# Side-chain edits to a minibinder against a MerR-type HTH protein

The target was an HTH merR-type domain-containing protein from Methylomicrobium, possibly a single domain of it.

Target sequence: MIDSTKLRPSQVAVLIYAWLKRHRYDIDFKNDIAMLLAENRRIGRRSNVLKYGRIPYTKGLDGKAYYDWADIKMLIKDRLEPICKELERQRLEKAAKAAKGARLPYAT

Starting minibinder: SKSKKKLKMTKEELEKLIEEFLSNGGGDEDQDDFAEELIKKQGIEDEEDKQVLFEAMKKAFGQYFNDEISIDDLVILIYQLLEEFNE

The predicted pose of the binder on its target:
């Protein structure tokens, strides 16, 4: 049984959306995930490649990009999950500082 | 050797269900009912998983009706969504 599934960037975006919500990551990607993938495919997008790595894809006979779900699962595990956890850590740290500074006016 | 645990739906069963649903019009209200039926058939019981899956399926139908993906792409996407939640 071959476990690879060929996916268009917009399909990958839906699968990553489902993953984010299932794991309760409250992350607002400014661009949709399909745009993130398109940027990753472009030559000269070094900041994107440094952040996410070069994400494998193939061109179909229609000239369009297709992704293997197994590769996307590795992207999630190796890149997206650590990013999500770091952003969550930063948010909790910011909330803790805000709660500390929001004390009622009682002199200590 | 023992066969593996039977999946709730095969890809072929899902394809038939989706094709039938779309041949009957596939309107917005019917999409909600259809997505809920698929989740029920798959046997997914966690309420948060059901809600996430429901919303993801609605996005998938949106892509299809906006001509962003083909019917084959829609079947693949919904199948993969169901499989990911069948852990």
């Amino acid at each position: 049984m071959i476990d690879s599934t060929k996916l268009r960037p917009s399909q990958v975006a839906v699968l990553i959306y489902a993953w984010l919500k299932r794991h309760r990551y409250d992350i607002d990607f400014k661009n949709d995930i399909a745009m993130l993938l398109a940027e990753n495919r472009r030559i000269g997008r070094r900041s994107n490649v440094l952040k996410y790595g070069r994400i494998p894809y193939t061109k179909g006979l229609d000239g369009k990009a297709y992704y293997d779900w197994a590769d996307i699962k590795m992207l999630i595990k190796d890149r997206l999950e650590p990013i999500c956890k770091e952003l969550e850590r930063q948010r909790l740290e910011k909330a803790a500082k805000a709660a500390k500074g929001a004390r009622l006016p009682y002199a200590t | 050797s023992k066969s593996k645990k039977k999946l709730k739906m095969t890809k072929e069963e899902l394809e038939k269900l989706i094709e039938e649903f779309l041949s009957n019009g596939g309107g917005d209200e019917d999409q909600d009912d259809f997505a809920e039926e698929l989740i029920k058939k798959q046997g997914i019981e966690d309420e948060e998983d059901k809600q996430v899956l429901f919303e993801a399926m609605k996005k998938a139908f949106g892509q299809y009706f906006n001509d962003e993906i083909s019917i084959d792409d829609l079947v693949i996407l919904i199948y993969q969504l169901l499989e990911e939640f069948n852990e």

Every structure and every effect on binding described here was computed, not measured.

## Binder helices 3 and 4

The first variant changed binder Q to E at position 80, in helix 4, where Q80 lay against target L15 and W69. Its predicted grip on the target loosened sharply, and no reliable complex emerged. Glutamate is nearly the same shape as glutamine, so the likely cost was placing a charge against hydrophobic side chains.

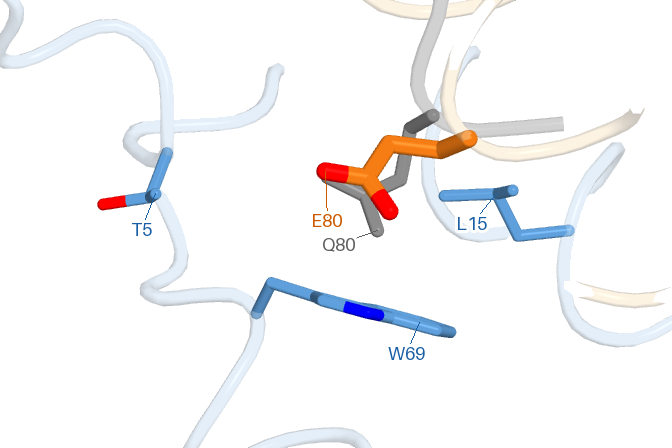
Binder Q to E at position 80 near target T5, L15 and W69, with the old side chain gray, the new one orange and target residues blue. The close-ups each come from a single predicted structure, whose polar contacts are dashed; the description keeps to bonds found in a majority of the models.

One turn earlier, binder L77 rested on target Q11, V14 and L15. The variant with L to I at position 77 behaved in the model as a compromised binder. I77 kept the same partners, so the contacts did not explain the loss; β-branching may have suited the helix or the local fit less well.

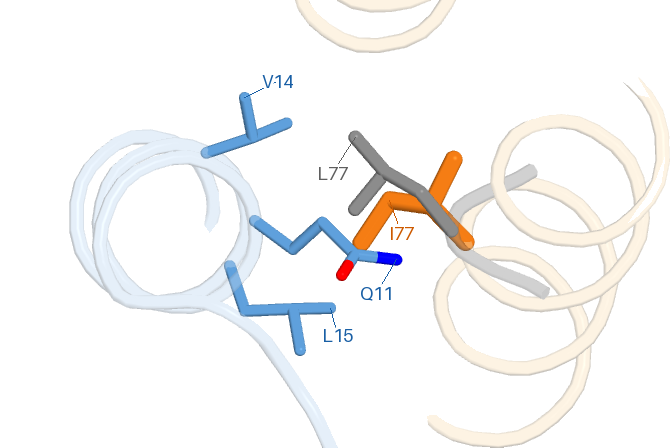
Binder L to I at position 77, with target Q11, V14 and L15.

In helix 3, E to F at position 48 replaced a binder residue that formed a salt bridge with target R24. The computed verdict was a binder equivalent to the parent sequence, which was retained. F48 lay along target K21, R22 and R24, whose long aliphatic stems may have made up for the lost ion pair.

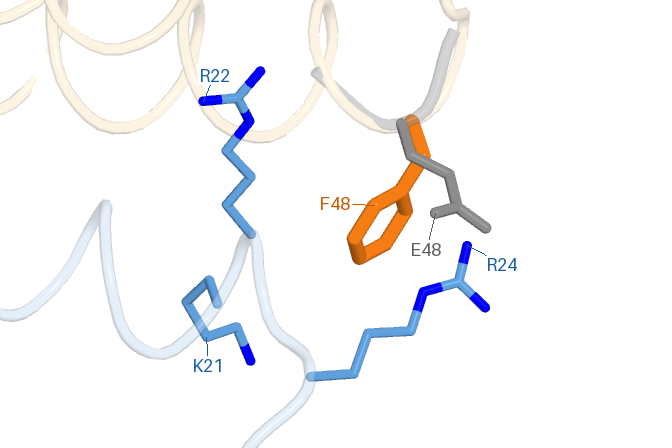
Binder E to F at position 48, with target K21, R22 and R24.

Binder A56, also in helix 3, only grazed target V14, Y17 and A18. With A to M at position 56, the binder was predicted to grip worse. M56 pressed against those residues and target K21, and binder E55 gained a salt bridge to K21, but binder K59 left target Y17. The larger side chain probably crowded the site, despite the added contact.

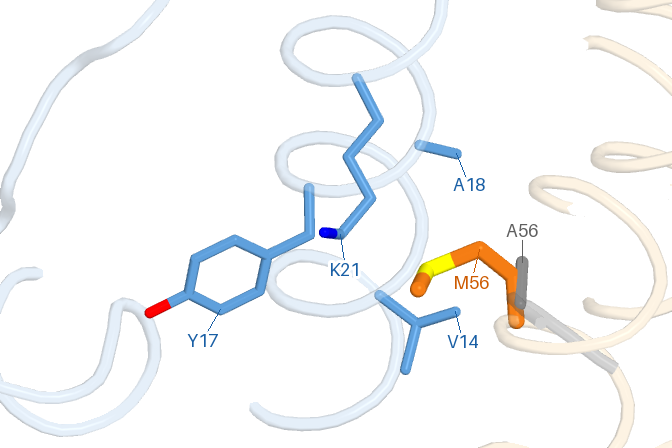
Binder A to M at position 56, with target V14, Y17, A18 and K21.

The next variant combined V to A at position 52, K to E at position 59 and D to T at position 73. Binder V52 had touched target A18 and K21, K59 had touched V14 and Y17, and D73 had met Q11 through packing and a backbone hydrogen bond. The modelled grip loosened. A52 kept only K21, E59 kept only V14, and T73 made no lasting contact. Helix 4 also lost contacts with target V14, L15 and R22. New polar links to target R24 and Q11 apparently did not compensate, though no single edit could be blamed.

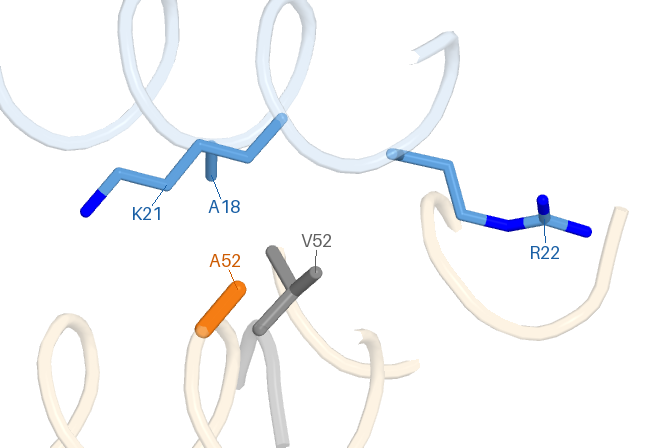
Binder V to A at position 52, with target A18, K21 and R22.

Helix 3 then received E to D at position 48, D to G at position 49 and E to P at position 55. The original binder residues formed salt bridges with target R24 and R22 and a hydrogen bond with Y17, respectively. This variant was predicted to be a severely compromised binder, with no dependable placement on the target. Glycine and proline both destabilize helices, so the scaffold may have suffered along with the contacts.

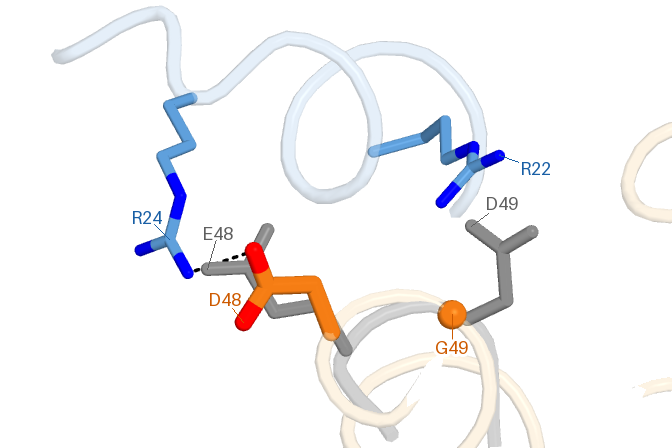
Binder E to D at position 48 and D to G at position 49, with target R22 and R24.

Another variant joined E to K at position 55, K to Q at position 59 and F to Y at position 85. Binder E55 and K59 both met target Y17, while F85, in helix 4, covered target A18 and R22. The calculation indicated a greatly impaired binder and gave no trustworthy complex. An added positive charge near target K21, or a hydroxyl in the F85 site, could have been responsible.

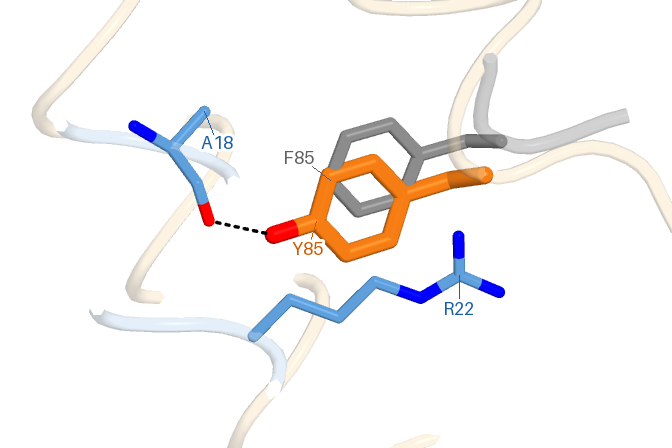
Binder F to Y at position 85, with target A18 and R22.

In helix 4, D to L at position 73 was paired with Q to N at position 80, altering the binder residues against target Q11 and against L15 and W69, respectively. With these edits, the expected grip was worse. L73 kept the backbone hydrogen bond to Q11 but lost the packing. N80 kept both partners, although its shorter side chain may have fitted them less closely.

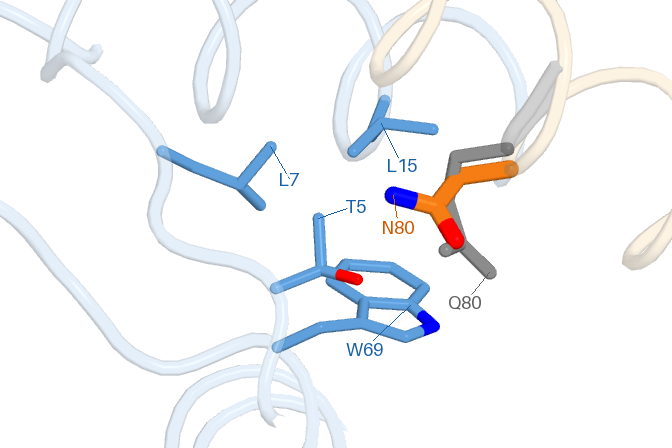
Binder Q to N at position 80, with target T5, L7, L15 and W69.

## The binder's C-terminal end

F to E at position 85 came together with E to Q at position 87. Binder F85 sat on target A18 and R22, whereas E87, in the terminal loop, only brushed R22. The predicted grip loosened greatly, and the binder could not be placed with confidence. Loss of the ring seemed the likelier cause, given how peripheral E87 was.

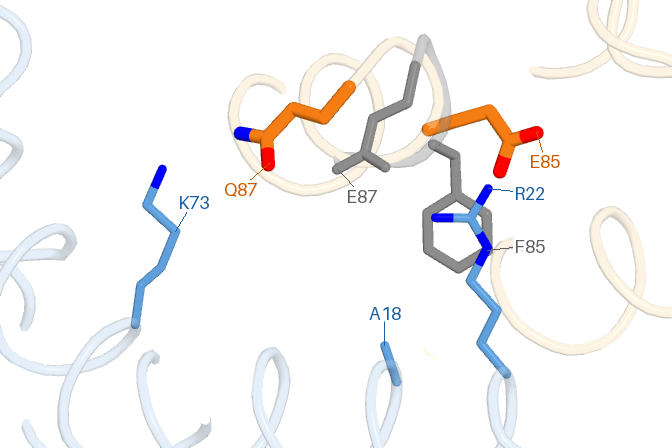
Binder F to E at position 85 and E to Q at position 87, laid onto the parent's pose, with target A18, R22 and K73.

F to A at position 85, made alone, removed the binder's ring from target A18 and R22 without adding charge. This variant also behaved computationally as a badly compromised binder, lacking a credible bound arrangement. Since alanine suits helices, the result pointed to a need for hydrophobic bulk here.

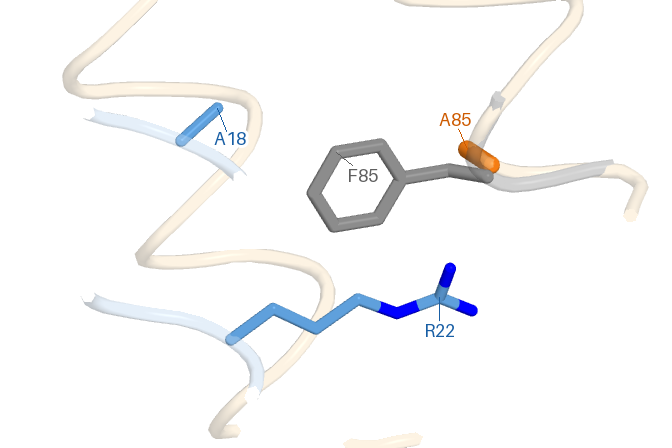
Binder F to A at position 85, laid onto the parent's pose, with target A18 and R22.

## Around target K21, R22 and R24

E to Q at position 48 neutralized the binder's salt-bridge partner for target R24. The modelled verdict was an improved binder, and this variant became the parent sequence. Q48 formed a hydrogen bond with the backbone of target K21. An amide can donate to a backbone carbonyl, as neither glutamate nor phenylalanine can, and this may have been worth more than an exposed ion pair.

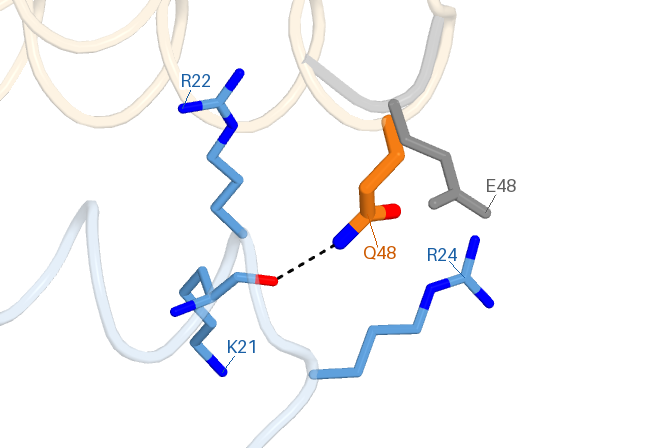
Binder E to Q at position 48, with target K21, R22 and R24.

The new parent sequence received I to T at position 76, E to I at position 84 and F to M at position 85. Binder I76 had skimmed target L7 and Q11, F85 had covered A18 and R22, and E84 had hydrogen-bonded to W69 and, through backbone, to R22. With these edits, the binder was predicted to grip worse. T76 only grazed target T5. I84 spread over target L15, A18, W19 and W69 without the hydrogen bonds, while M85 bonded to R22 through backbone but left A18. Binder Q48 switched from target K21 to R24, which also gained salt bridges. The wider hydrophobic contact apparently did not replace the original arrangement.

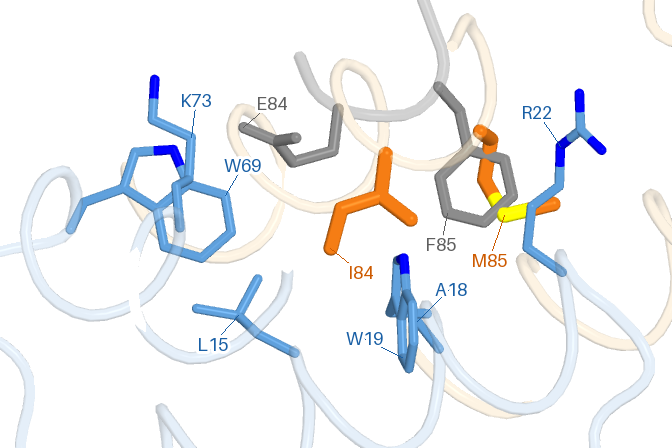
Binder E to I at position 84 and F to M at position 85, with target L15, A18, W19, R22, W69 and K73.

Q to H at position 48 and Q to F at position 63 altered opposite ends of helix 3. Binder Q48 had bonded to the backbone of target K21, and Q63 had lain against S10 and bonded to its backbone. The computed grip tightened, and both edits entered the parent sequence. H48 hydrogen-bonded to the backbone of target K21 and R22 and nestled against R22 and R24, plausibly uniting the earlier amide's bonding with the earlier ring's packing. F63 traded its hydrogen bond for hydrophobic contact with target V14. Either edit could have supplied the gain.

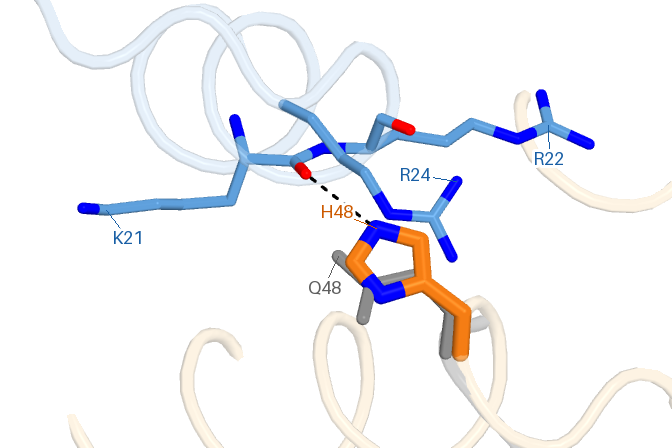
Binder Q to H at position 48, with target K21, R22 and R24.

E to Y at position 84 and F to E at position 85 next replaced the binder residues that bonded to target W69 and R22 and covered A18. The variant behaved in the prediction as a heavily compromised binder. Y84 touched target W19 and W69 but lost the hydrogen bonds, and E85 formed a salt bridge with R22 but abandoned A18. Neither an ion pair nor a neighboring ring seemed able to stand in for F85.

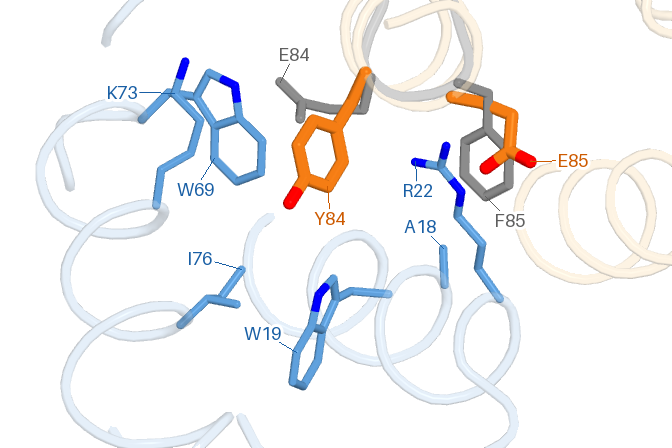
Binder E to Y at position 84 and F to E at position 85, with target A18, W19, R22, W69, K73 and I76.

## The target's N-terminal segment and adjoining helix

E to W at position 15 changed a residue in binder helix 1 that had no persistent contact with the target. The predicted verdict was an equivalent binder, and the edit was not kept. W15 likewise stayed clear of the target, and the loss of a contact between binder I76 and target I2 appeared to matter little.

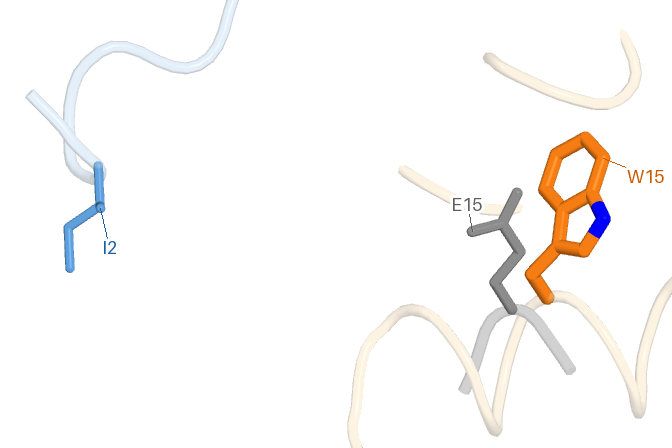
Binder E to W at position 15, with target I2.

A further variant combined K to R at position 11, A to S at position 56 and D to E at position 73. Binder K11 had touched target I2 and bonded to its backbone, A56 had grazed V14, Y17 and A18, and D73 had met Q11. With these edits, the binder was predicted to grip better, and all were carried into the parent sequence. R11 disengaged, and S56 remained a light contact. E73 kept Q11 and added packing and a salt bridge with target R8, to which binder E68 gained a backbone hydrogen bond. The longer acid's reach was a plausible explanation, although that edit was not isolated.

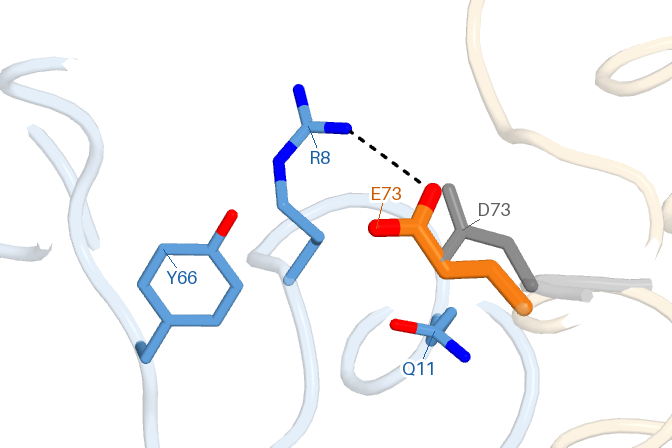
Binder D to E at position 73, with target R8, Q11 and Y66.

I to T at position 76 was then made alone, at a binder residue only lightly touching target L7 and Q11. The modelled grip neither tightened nor loosened, and the parent sequence stood. T76 kept the same faint contacts, suggesting that the earlier loss involving this edit arose from position 84 or 85.

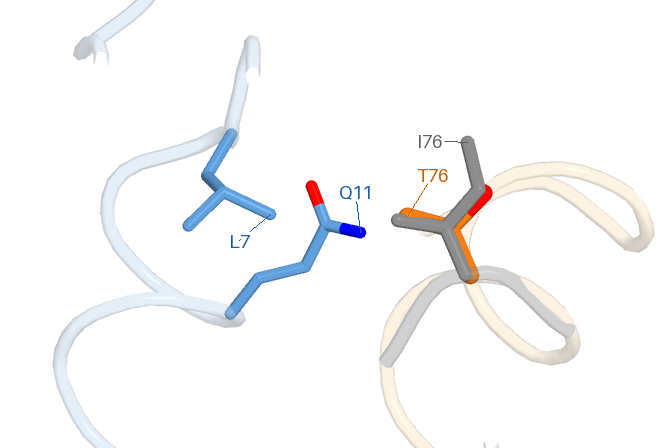
Binder I to T at position 76, with target L7 and Q11.

I to A at position 69, I to W at position 76 and L to R at position 77 followed together. Binder I69, in a loop, had skimmed target S10 and Q11, I76 had skimmed L7 and Q11, and L77 had rested on Q11, V14 and L15. This variant was predicted to be a severely compromised binder, with no reliable complex. Burying arginine against V14 and L15 was the most obvious liability, though the other edits may have contributed.

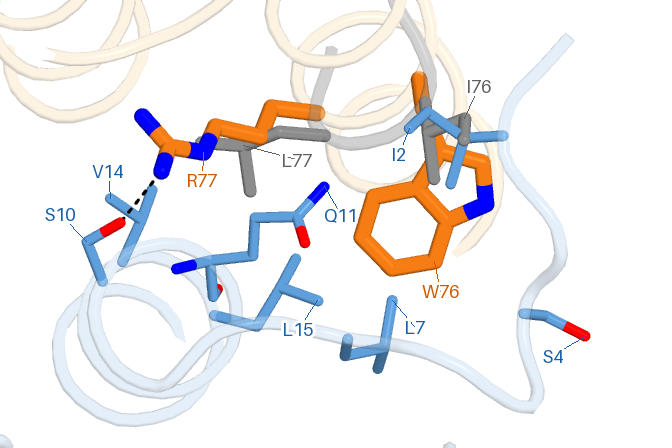
Binder L to R at position 77 and I to W at position 76, with target I2, S4, L7, S10, Q11, V14 and L15.

V to M at position 52 and K to E at position 59 replaced the binder residues on target A18 and K21 and on target Y17, respectively. The computed verdict was an impaired binder. M52 kept only K21, and E59 left Y17 for a salt bridge with K21. As in the earlier variant edited at both positions, a new ion pair apparently failed to offset the lost contact with A18 and Y17.

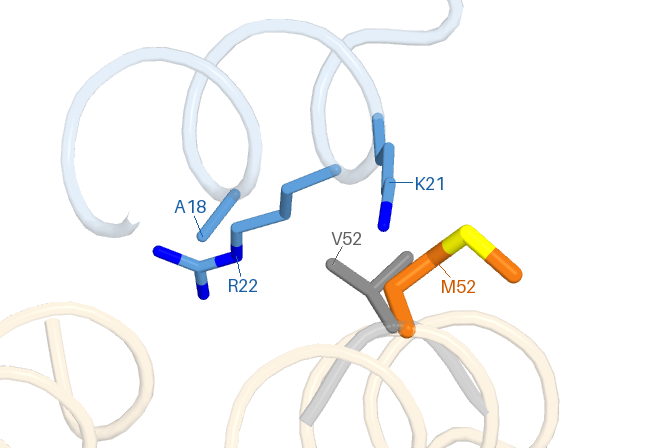
Binder V to M at position 52, with target A18, K21 and R22.

## What the predictions favor

The best design carried binder R11, H48, S56, F63 and E73. It was predicted to bind far better than the starting design, with a confidently modelled interface.

Final sequence: SKSKKKLKMTREELEKLIEEFLSNGGGDEDQDDFAEELIKKQGIEDEHDKQVLFESMKKAFGFYFNDEISIDELVILIYQLLEEFNE

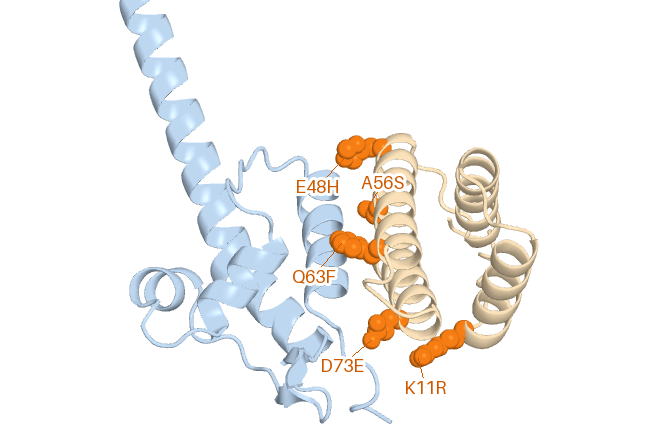
The whole final complex, with the target pale blue, the binder pale orange and side chains that differ from the start as orange spheres.

The predictions favored hydrophobic cover for target V14, L15 and A18, supplied by binder V52, F63, L77, F85 and the unedited L81. Every variant replacing F85 fared worse, and even isoleucine fell short of L77. Beside target W69, they favored neutral Q80 and hydrogen-bonding E84. Helix 3 did best with a small residue at position 56, with E55 and K59 against target Y17, and with D49 paired to target R22.

At the edges, the models preferred a hydrogen-bond donor at binder position 48, facing the backbone of target K21 and R22, and a glutamate at position 73, reaching target R8. Binder positions 15 and 76 tolerated the edits made there alone. The predictions argued against charge at binder positions 80 and 85 and probably 77, bulk at position 56, likely helix breakers in helix 3, and trading close hydrophobic contact for extra salt bridges.